# Reshaping a nanobody against a Pseudomonas DUF1987 protein

The surface covered by this nanobody combined helices and loops, with aromatic side chains set among many acidic ones. It belonged to a DUF1987 domain-containing protein from an unclassified Pseudomonas.

Target sequence: MDNVYIEATATSPEIDFRFDQNLLSMKGESYPENAAAFYSPIVEQLRTYLAGKEGATITANIALAYFNSSSTKMLFSIFDALDQCAEDGNGIEVNWYYDEEDETIFEFGEELKADFTSIVFNDRPITT

Starting nanobody: QVQLQESGGGLVQAGGSLRLSCAASGSTSSIKETGWYRQAPGKEREFVAAISRRGNTHYADSVKGRFTISRDNAKNTVYLQMNSLKPEDTAVYYCAVWVSFRDGLDYWGQGTQVTVSS

Structure prediction before any mutation:
């Protein structure tokens, strides 16, 4: 499985999935005009990478400074894939970075925790 | 159960200013974020600016430094001050509120036309 790198744009985050190192990263802002077009191929590649893994340890660093409602279904799809992989016998650790002044990002993270209980979800507040 | 009414659109020359208003009524306590979006003919709707319940603001790069979003809680009204307007800002501007994270559920206003002539 080849690594995935997508450069950030003004409306979409950097995607840096180092599958050969079990390190996943998303960074930036997410309000693409067509969220499904941006995220669907990324979710497909992620699911392919996760398929059939057993006993792996995977770290995901999620540092989305902002995202709008158009991105949320796709973010839930990413976390669903990670959670299923954890249920399949892997260690999945997610570092959720958020500006501690931004209640929306934190509250969204709380909903992810409630839905996806097999991953290790770490709150990582940052100060700006 | 949230109703939104936009106002303040119109025709303005390039370099000019307009202030849009979005008045909310109904179940306003459920609102997590209020935003402005715009749609030019033949294009998809794009994000412009947003303000959270605690007053945190976010802007698209294309409008940073020119547009300011603000809120008057006593009137349940969110404003978009648009300065240094360009012909590229011509669009129908929509107010939207985000009420459910899980479903991405939002309510939308009917839109207000902004036309910037060169």

All structures and binding outcomes here were computed, and none was measured. Residues are numbered sequentially along each chain, not by an antibody scheme. Each variant was made from, and compared with, the best design so far, called the reference.

## 1. G104N/D106I

The predicted effect of G104N/D106I on binding was strongly unfavorable. In the binder's CDR3, Gly104 had only grazed target Ser69 and Thr72, while Asp106 had hydrogen-bonded to Ser69. Isoleucine cannot make that side-chain bond, and asparagine may have crowded the space left by glycine. The variant could not be placed reliably on the target, so both explanations remained inferences.

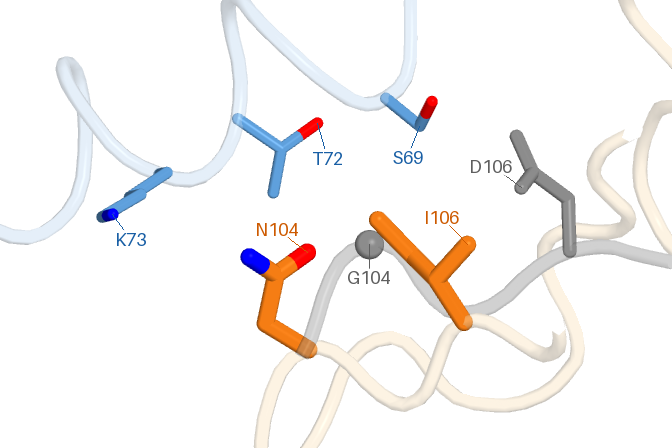
G104N/D106I is shown near target Ser69, Thr72 and Lys73, with old side chains gray, new ones orange and target residues blue. Dashes in these pictures mark polar contacts in a single prediction; a bond that most other predictions lack is treated as absent in the text.

## 2. W98Y/G104A

As for W98Y/G104A, the binder ended up binding worse in the prediction. Trp98 of CDR3 had rested against target Phe67, Asn68, Ser69 and Thr72. Tyrosine's smaller ring may have covered this stretch less fully, but no dependable complex emerged, and the methyl group added at binder position 104 could also have contributed.

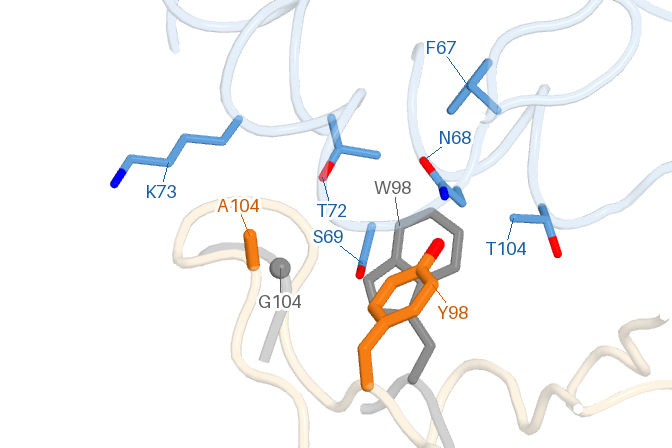
W98Y/G104A is shown with target Phe67, Asn68, Ser69, Thr72, Lys73 and Thr104.

## 3. Y59E/F101N

Where Y59E/F101N was made, computed affinity fell sharply. Tyr59 of CDR2 had made only glancing contact with target Tyr31, whereas Phe101 of CDR3 had lain against the target's helical residues Thr104, Glu107, Phe108 and Glu111. Replacing that ring with a small amide was the likelier cause, although the swaps were not separated and the new contacts were uncertain.

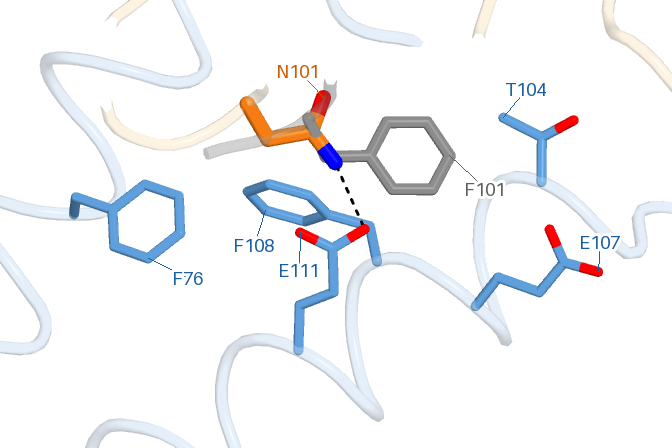
F101N is shown among target Phe76, Thr104, Glu107, Phe108 and Glu111.

## 4. K32H/E33V

The K32H/E33V variant was expected to leave the binder far less able to bind the target. In CDR1, Lys32 had brushed target Thr104 and Glu107, and binder Glu33 had both packed against and hydrogen-bonded to target Tyr66. Valine cannot keep that bond, and histidine carries less positive charge than lysine beside an acidic helix. Either might have mattered; no trustworthy structure distinguished them.

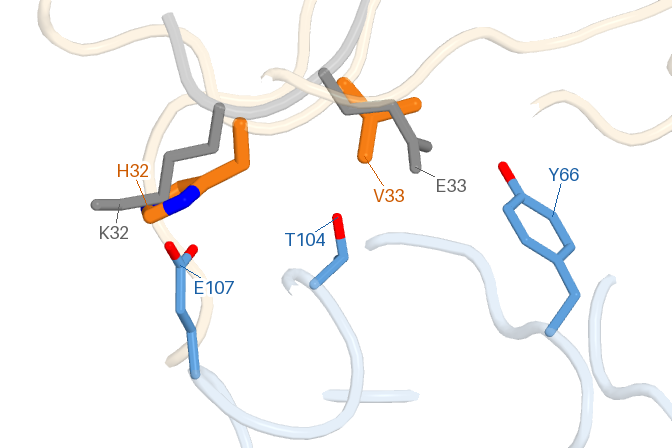
K32H/E33V is shown beside target Tyr66, Thr104 and Glu107.

## 5. R53I/R54K

The modelled effect of R53I/R54K on binding was unfavorable. Both CDR2 arginines had made backbone hydrogen bonds with target Glu103, and Arg53 had formed a salt bridge with target Glu107. Lysine retained a positive charge but isoleucine did not, making the lost bridge a plausible cost. How the variant sat on the target was unresolved.

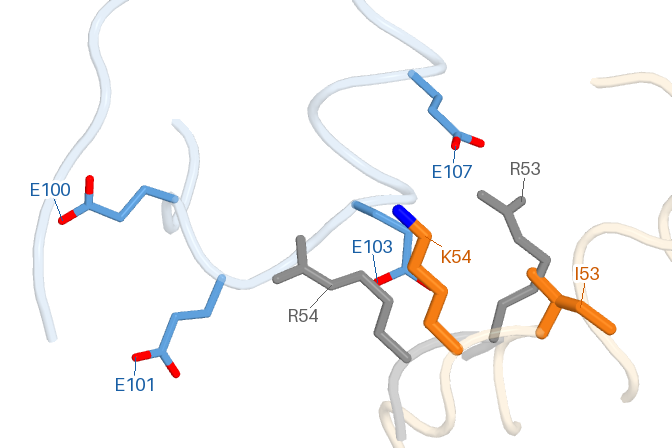
R53I/R54K is shown with target Glu100, Glu101, Glu103 and Glu107.

## 6. Y59M/R102K

With Y59M/R102K, the binder was predicted to end up binding about as well as before. Met59 skimmed target Tyr31, as the tyrosine had. In CDR3, Lys102 reproduced arginine's packing against target Phe76 and its salt bridge with target Asp115, suggesting that either long, positive side chain could serve. Neither swap was carried forward.

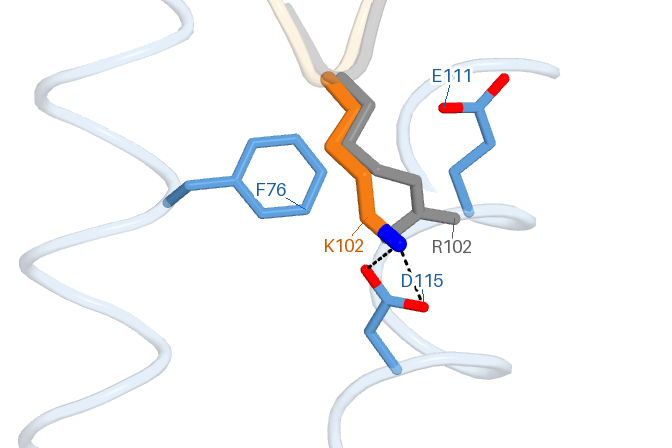
R102K is shown near target Phe76, Glu111 and Asp115.

## 7. R102P/D106S

Where R102P/D106S was made, predicted affinity dropped steeply. Proline removed the charge that had paired with target Asp115 and may also have distorted CDR3. Serine at binder position 106 could still form hydrogen bonds, but perhaps could not reach target Ser69. Without a credible binding geometry, neither swap could be singled out.

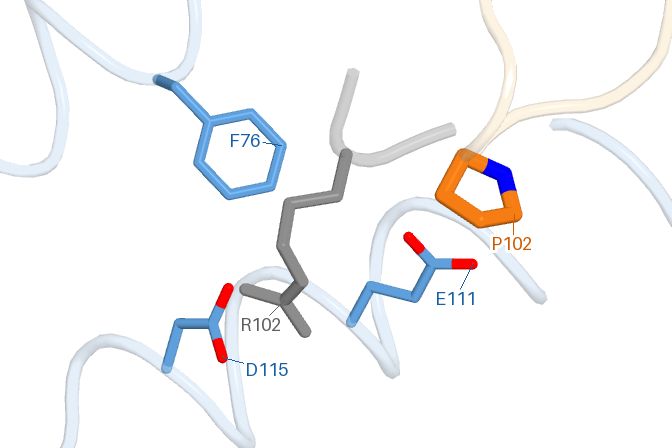
R102P is shown with target Phe76, Glu111 and Asp115.

## 8. R54F/H58E

The R54F/H58E variant was computed to be much less able to bind, and its placement was uncertain. In CDR2, His58 had leaned on target Tyr66 and hydrogen-bonded to target Asp102, while Arg54 had lain against target Glu103. Together the swaps removed a positive charge and added a negative one beside this acidic patch, probably creating repulsion.

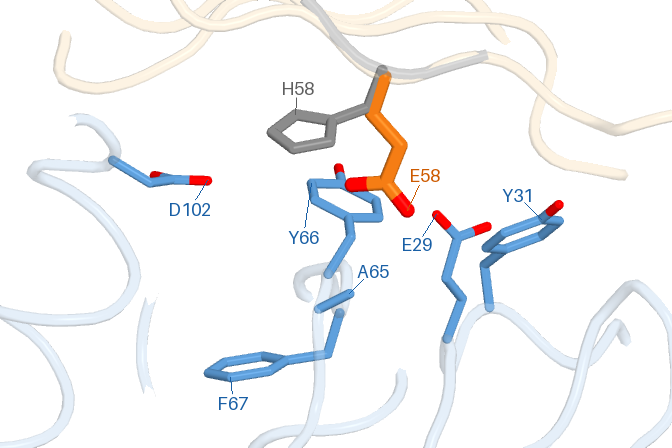
H58E is shown with the variant laid onto the earlier design's pose, near target Glu29, Tyr31, Tyr66 and Asp102.

## 9. S52K/H58T

For S52K/H58T, the predicted effect on binding was unfavorable. Ser52 of CDR2 had hydrogen-bonded to target Glu103. Lysine offered a complementary charge but may have been too long for the site, while threonine lacked the ring that binder His58 had set against target Tyr66. The modelled complex was too uncertain to test either idea.

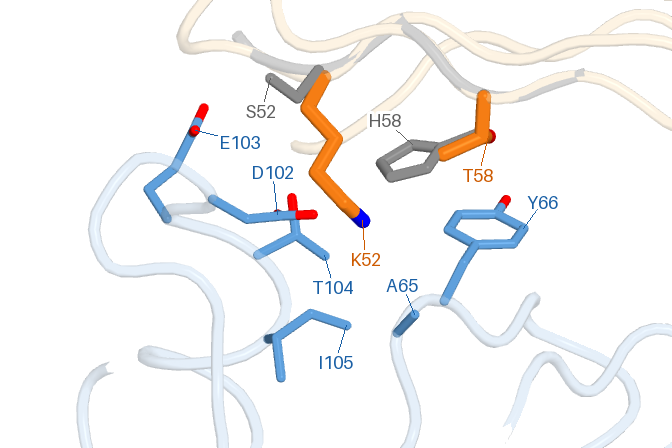
S52K/H58T is shown with the variant laid onto the earlier design's pose, near target Tyr66, Asp102, Glu103 and Thr104.

## 10. F101L/R102D

As for F101L/R102D, the binder ended up with far worse predicted binding and no well-defined position on the target. Leucine kept binder position 101 hydrophobic but gave up the ring that had met target Phe108. Aspartate reversed the charge facing target Asp115, plausibly turning attraction into repulsion.

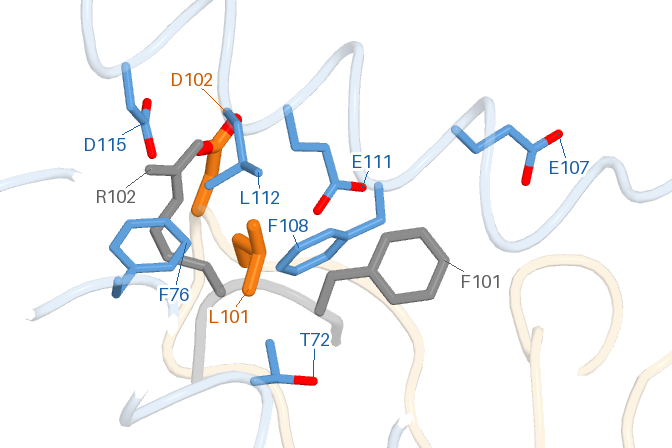
F101L/R102D is shown among target Phe76, Phe108, Glu111 and Asp115.

## 11. R54G/F101W

Where R54G/F101W was made, modelled affinity fell a long way. Glycine removed the CDR2 side chain that had rested on target Glu103 and may have loosened the loop. Tryptophan needed more room than phenylalanine against the target helix bearing Phe108. No reliable arrangement showed whether either change, or their combination, was responsible.

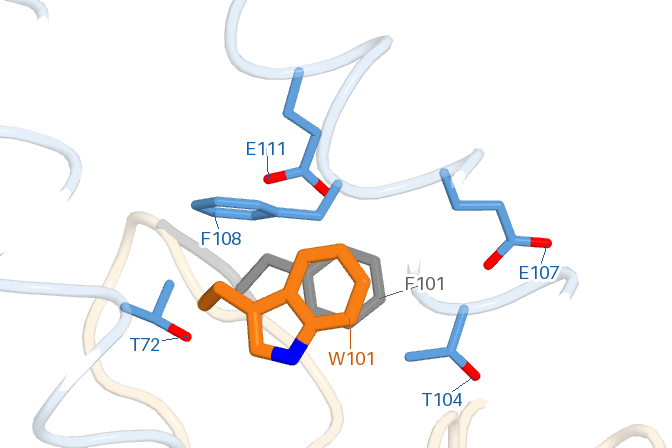
F101W is shown with target Thr72, Thr104, Glu107, Phe108 and Glu111.

## 12. S52T/H58Y

The S52T/H58Y variant was predicted to leave the binder better able to bind the target. The hydrogen bonds from binder Ser52 to target Glu103 and from binder His58 to target Asp102 gave way to packing: Thr52 met target Tyr66, and Tyr58 met both Tyr31 and Tyr66. The added methyl group and larger ring apparently suited these aromatic loops, though neither swap was tested alone.

The binder also shifted. Its Arg54 gained a salt bridge with target Asp102, its Phe47 left target Tyr66, and its Arg53 and Arg54 lost their backbone hydrogen bonds with target Glu103. Both swaps were carried forward in the new reference.

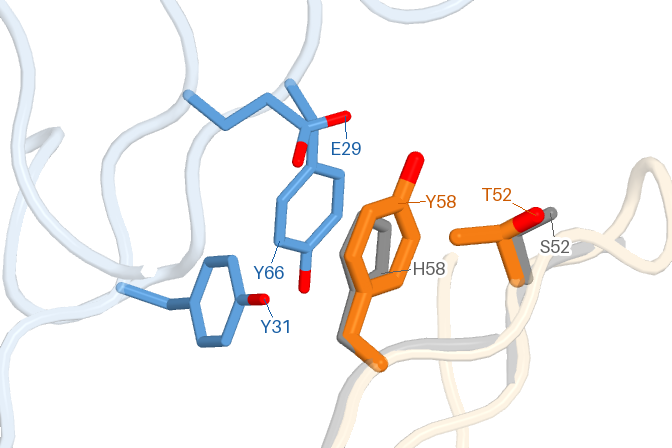
S52T/H58Y is shown with the old binder laid onto the new pose, beside target Glu29, Tyr31 and Tyr66.

## 13. R54Y/F101W

The computed effect of R54Y/F101W on binding was favorable. Tyr54 traded arginine's salt bridge with target Asp102 for a hydrogen bond to the backbone of target Glu103. Trp101 kept phenylalanine's packing against target Phe108 and Glu111 and reached Phe76 in place of Thr104 and Glu107; its backbone hydrogen bond moved from Thr72 to Glu111. Elsewhere, binder Lys32 settled against target Thr104, and binder Glu33 and Tyr37 gained hydrogen bonds to the backbones of target Ser69 and Ser70, respectively.

F101W had fared badly alongside R54G, so its value probably depended on the residue at position 54, on the shift that accompanied S52T/H58Y, or on both. This variant became the reference.

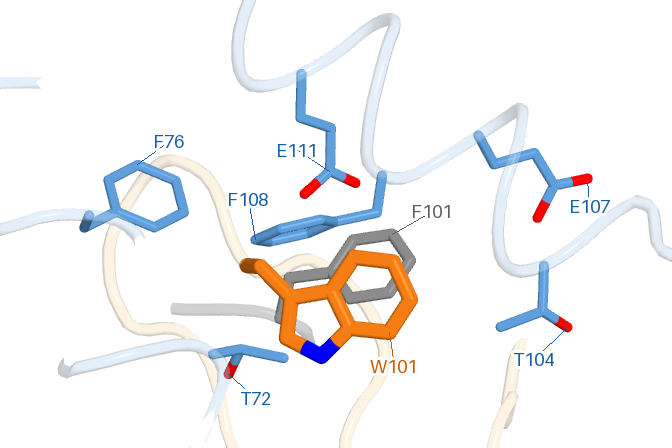
F101W is shown among target Thr72, Phe76, Phe108 and Glu111.

## 14. W101Y/D106Y

With W101Y/D106Y, the binder was expected to end up binding far worse. In the reference, Trp101 spanned target Phe76, Phe108 and Glu111, and binder Asp106 now formed a salt bridge with target Lys73. A smaller, more polar ring may have fitted the first site poorly, while tyrosine at the second removed the charge. The new contacts could not be established.

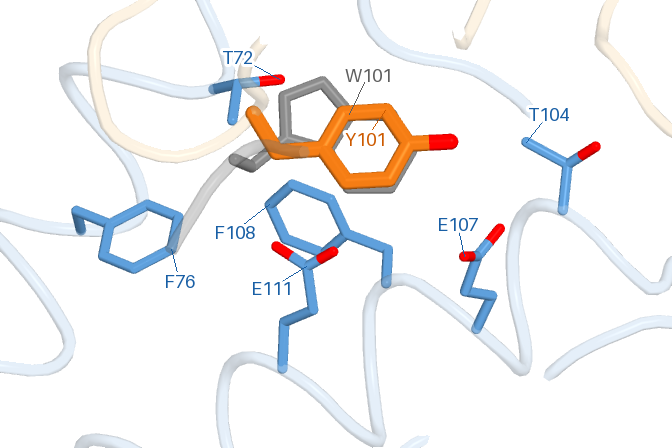
W101Y is shown near target Phe76, Phe108 and Glu111.

## 15. Y58W/W98F

Where Y58W/W98F was made, predicted affinity slipped severely, and no convincing complex was obtained. Binder Tyr58 had fitted against target Tyr31 and Tyr66, and binder Trp98 against target Phe67, Ser69 and Thr72. Both positions stayed aromatic, suggesting that ring size or shape mattered at one or both.

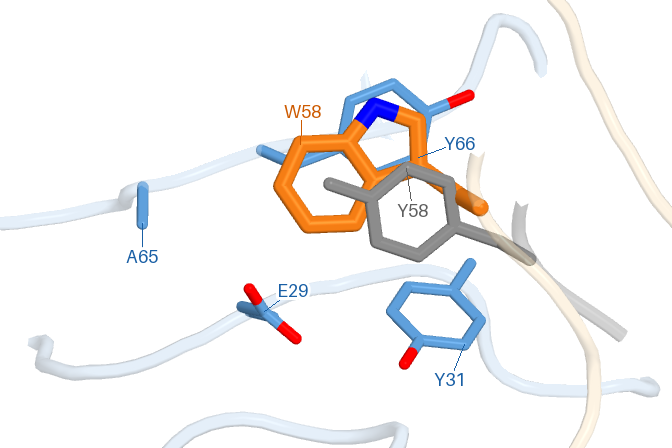
Y58W is shown beside target Glu29, Tyr31, Ala65 and Tyr66.

## What the target wanted from a binder

The best design was variant 13, carrying S52T/R54Y/H58Y/F101W. Its predicted binding was far better than that of the starting nanobody, although confidence in the modelled interface was only moderate.

Final sequence: QVQLQESGGGLVQAGGSLRLSCAASGSTSSIKETGWYRQAPGKEREFVAAITRYGNTYYADSVKGRFTISRDNAKNTVYLQMNSLKPEDTAVYYCAVWVSWRDGLDYWGQGTQVTVSS

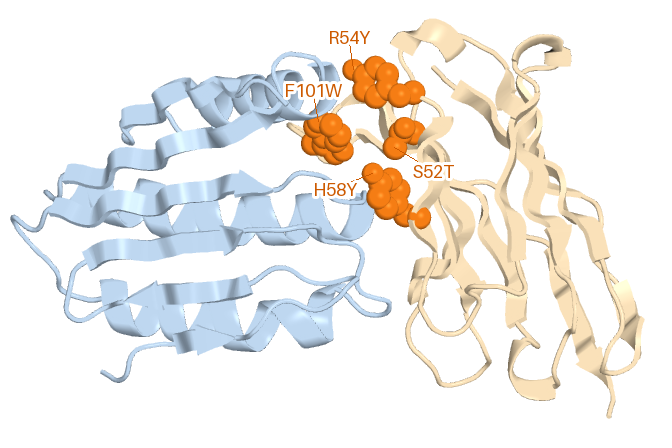
The whole final complex is shown with the target pale blue, the binder pale orange and the side chains that differ from the start as orange spheres.

The predictions favored aromatic packing bordered by complementary charges. In CDR2, they favored Thr52 with Tyr58 against the target's tyrosine-bearing loops. On that background they favored Tyr54, bonding to the target backbone, together with Trp101 against target Phe76 and Phe108. Binder Trp98 covered target Phe67, Ser69 and Thr72, supported nearby by binder Glu33 and the framework residues Tyr37 and Phe47.

Around these contacts, the favored design kept positive side chains at binder positions 32 and 53 for target Glu107, a positive one at 102 for target Asp115, and aspartate at 106 for target Lys73. The predictions disfavored variants that put acids at binder positions 58 or 102, shrank the rings at 98 or 101, or removed the acids at 33 or 106. Because every swap came with a partner, these preferences applied most securely to the combinations tried.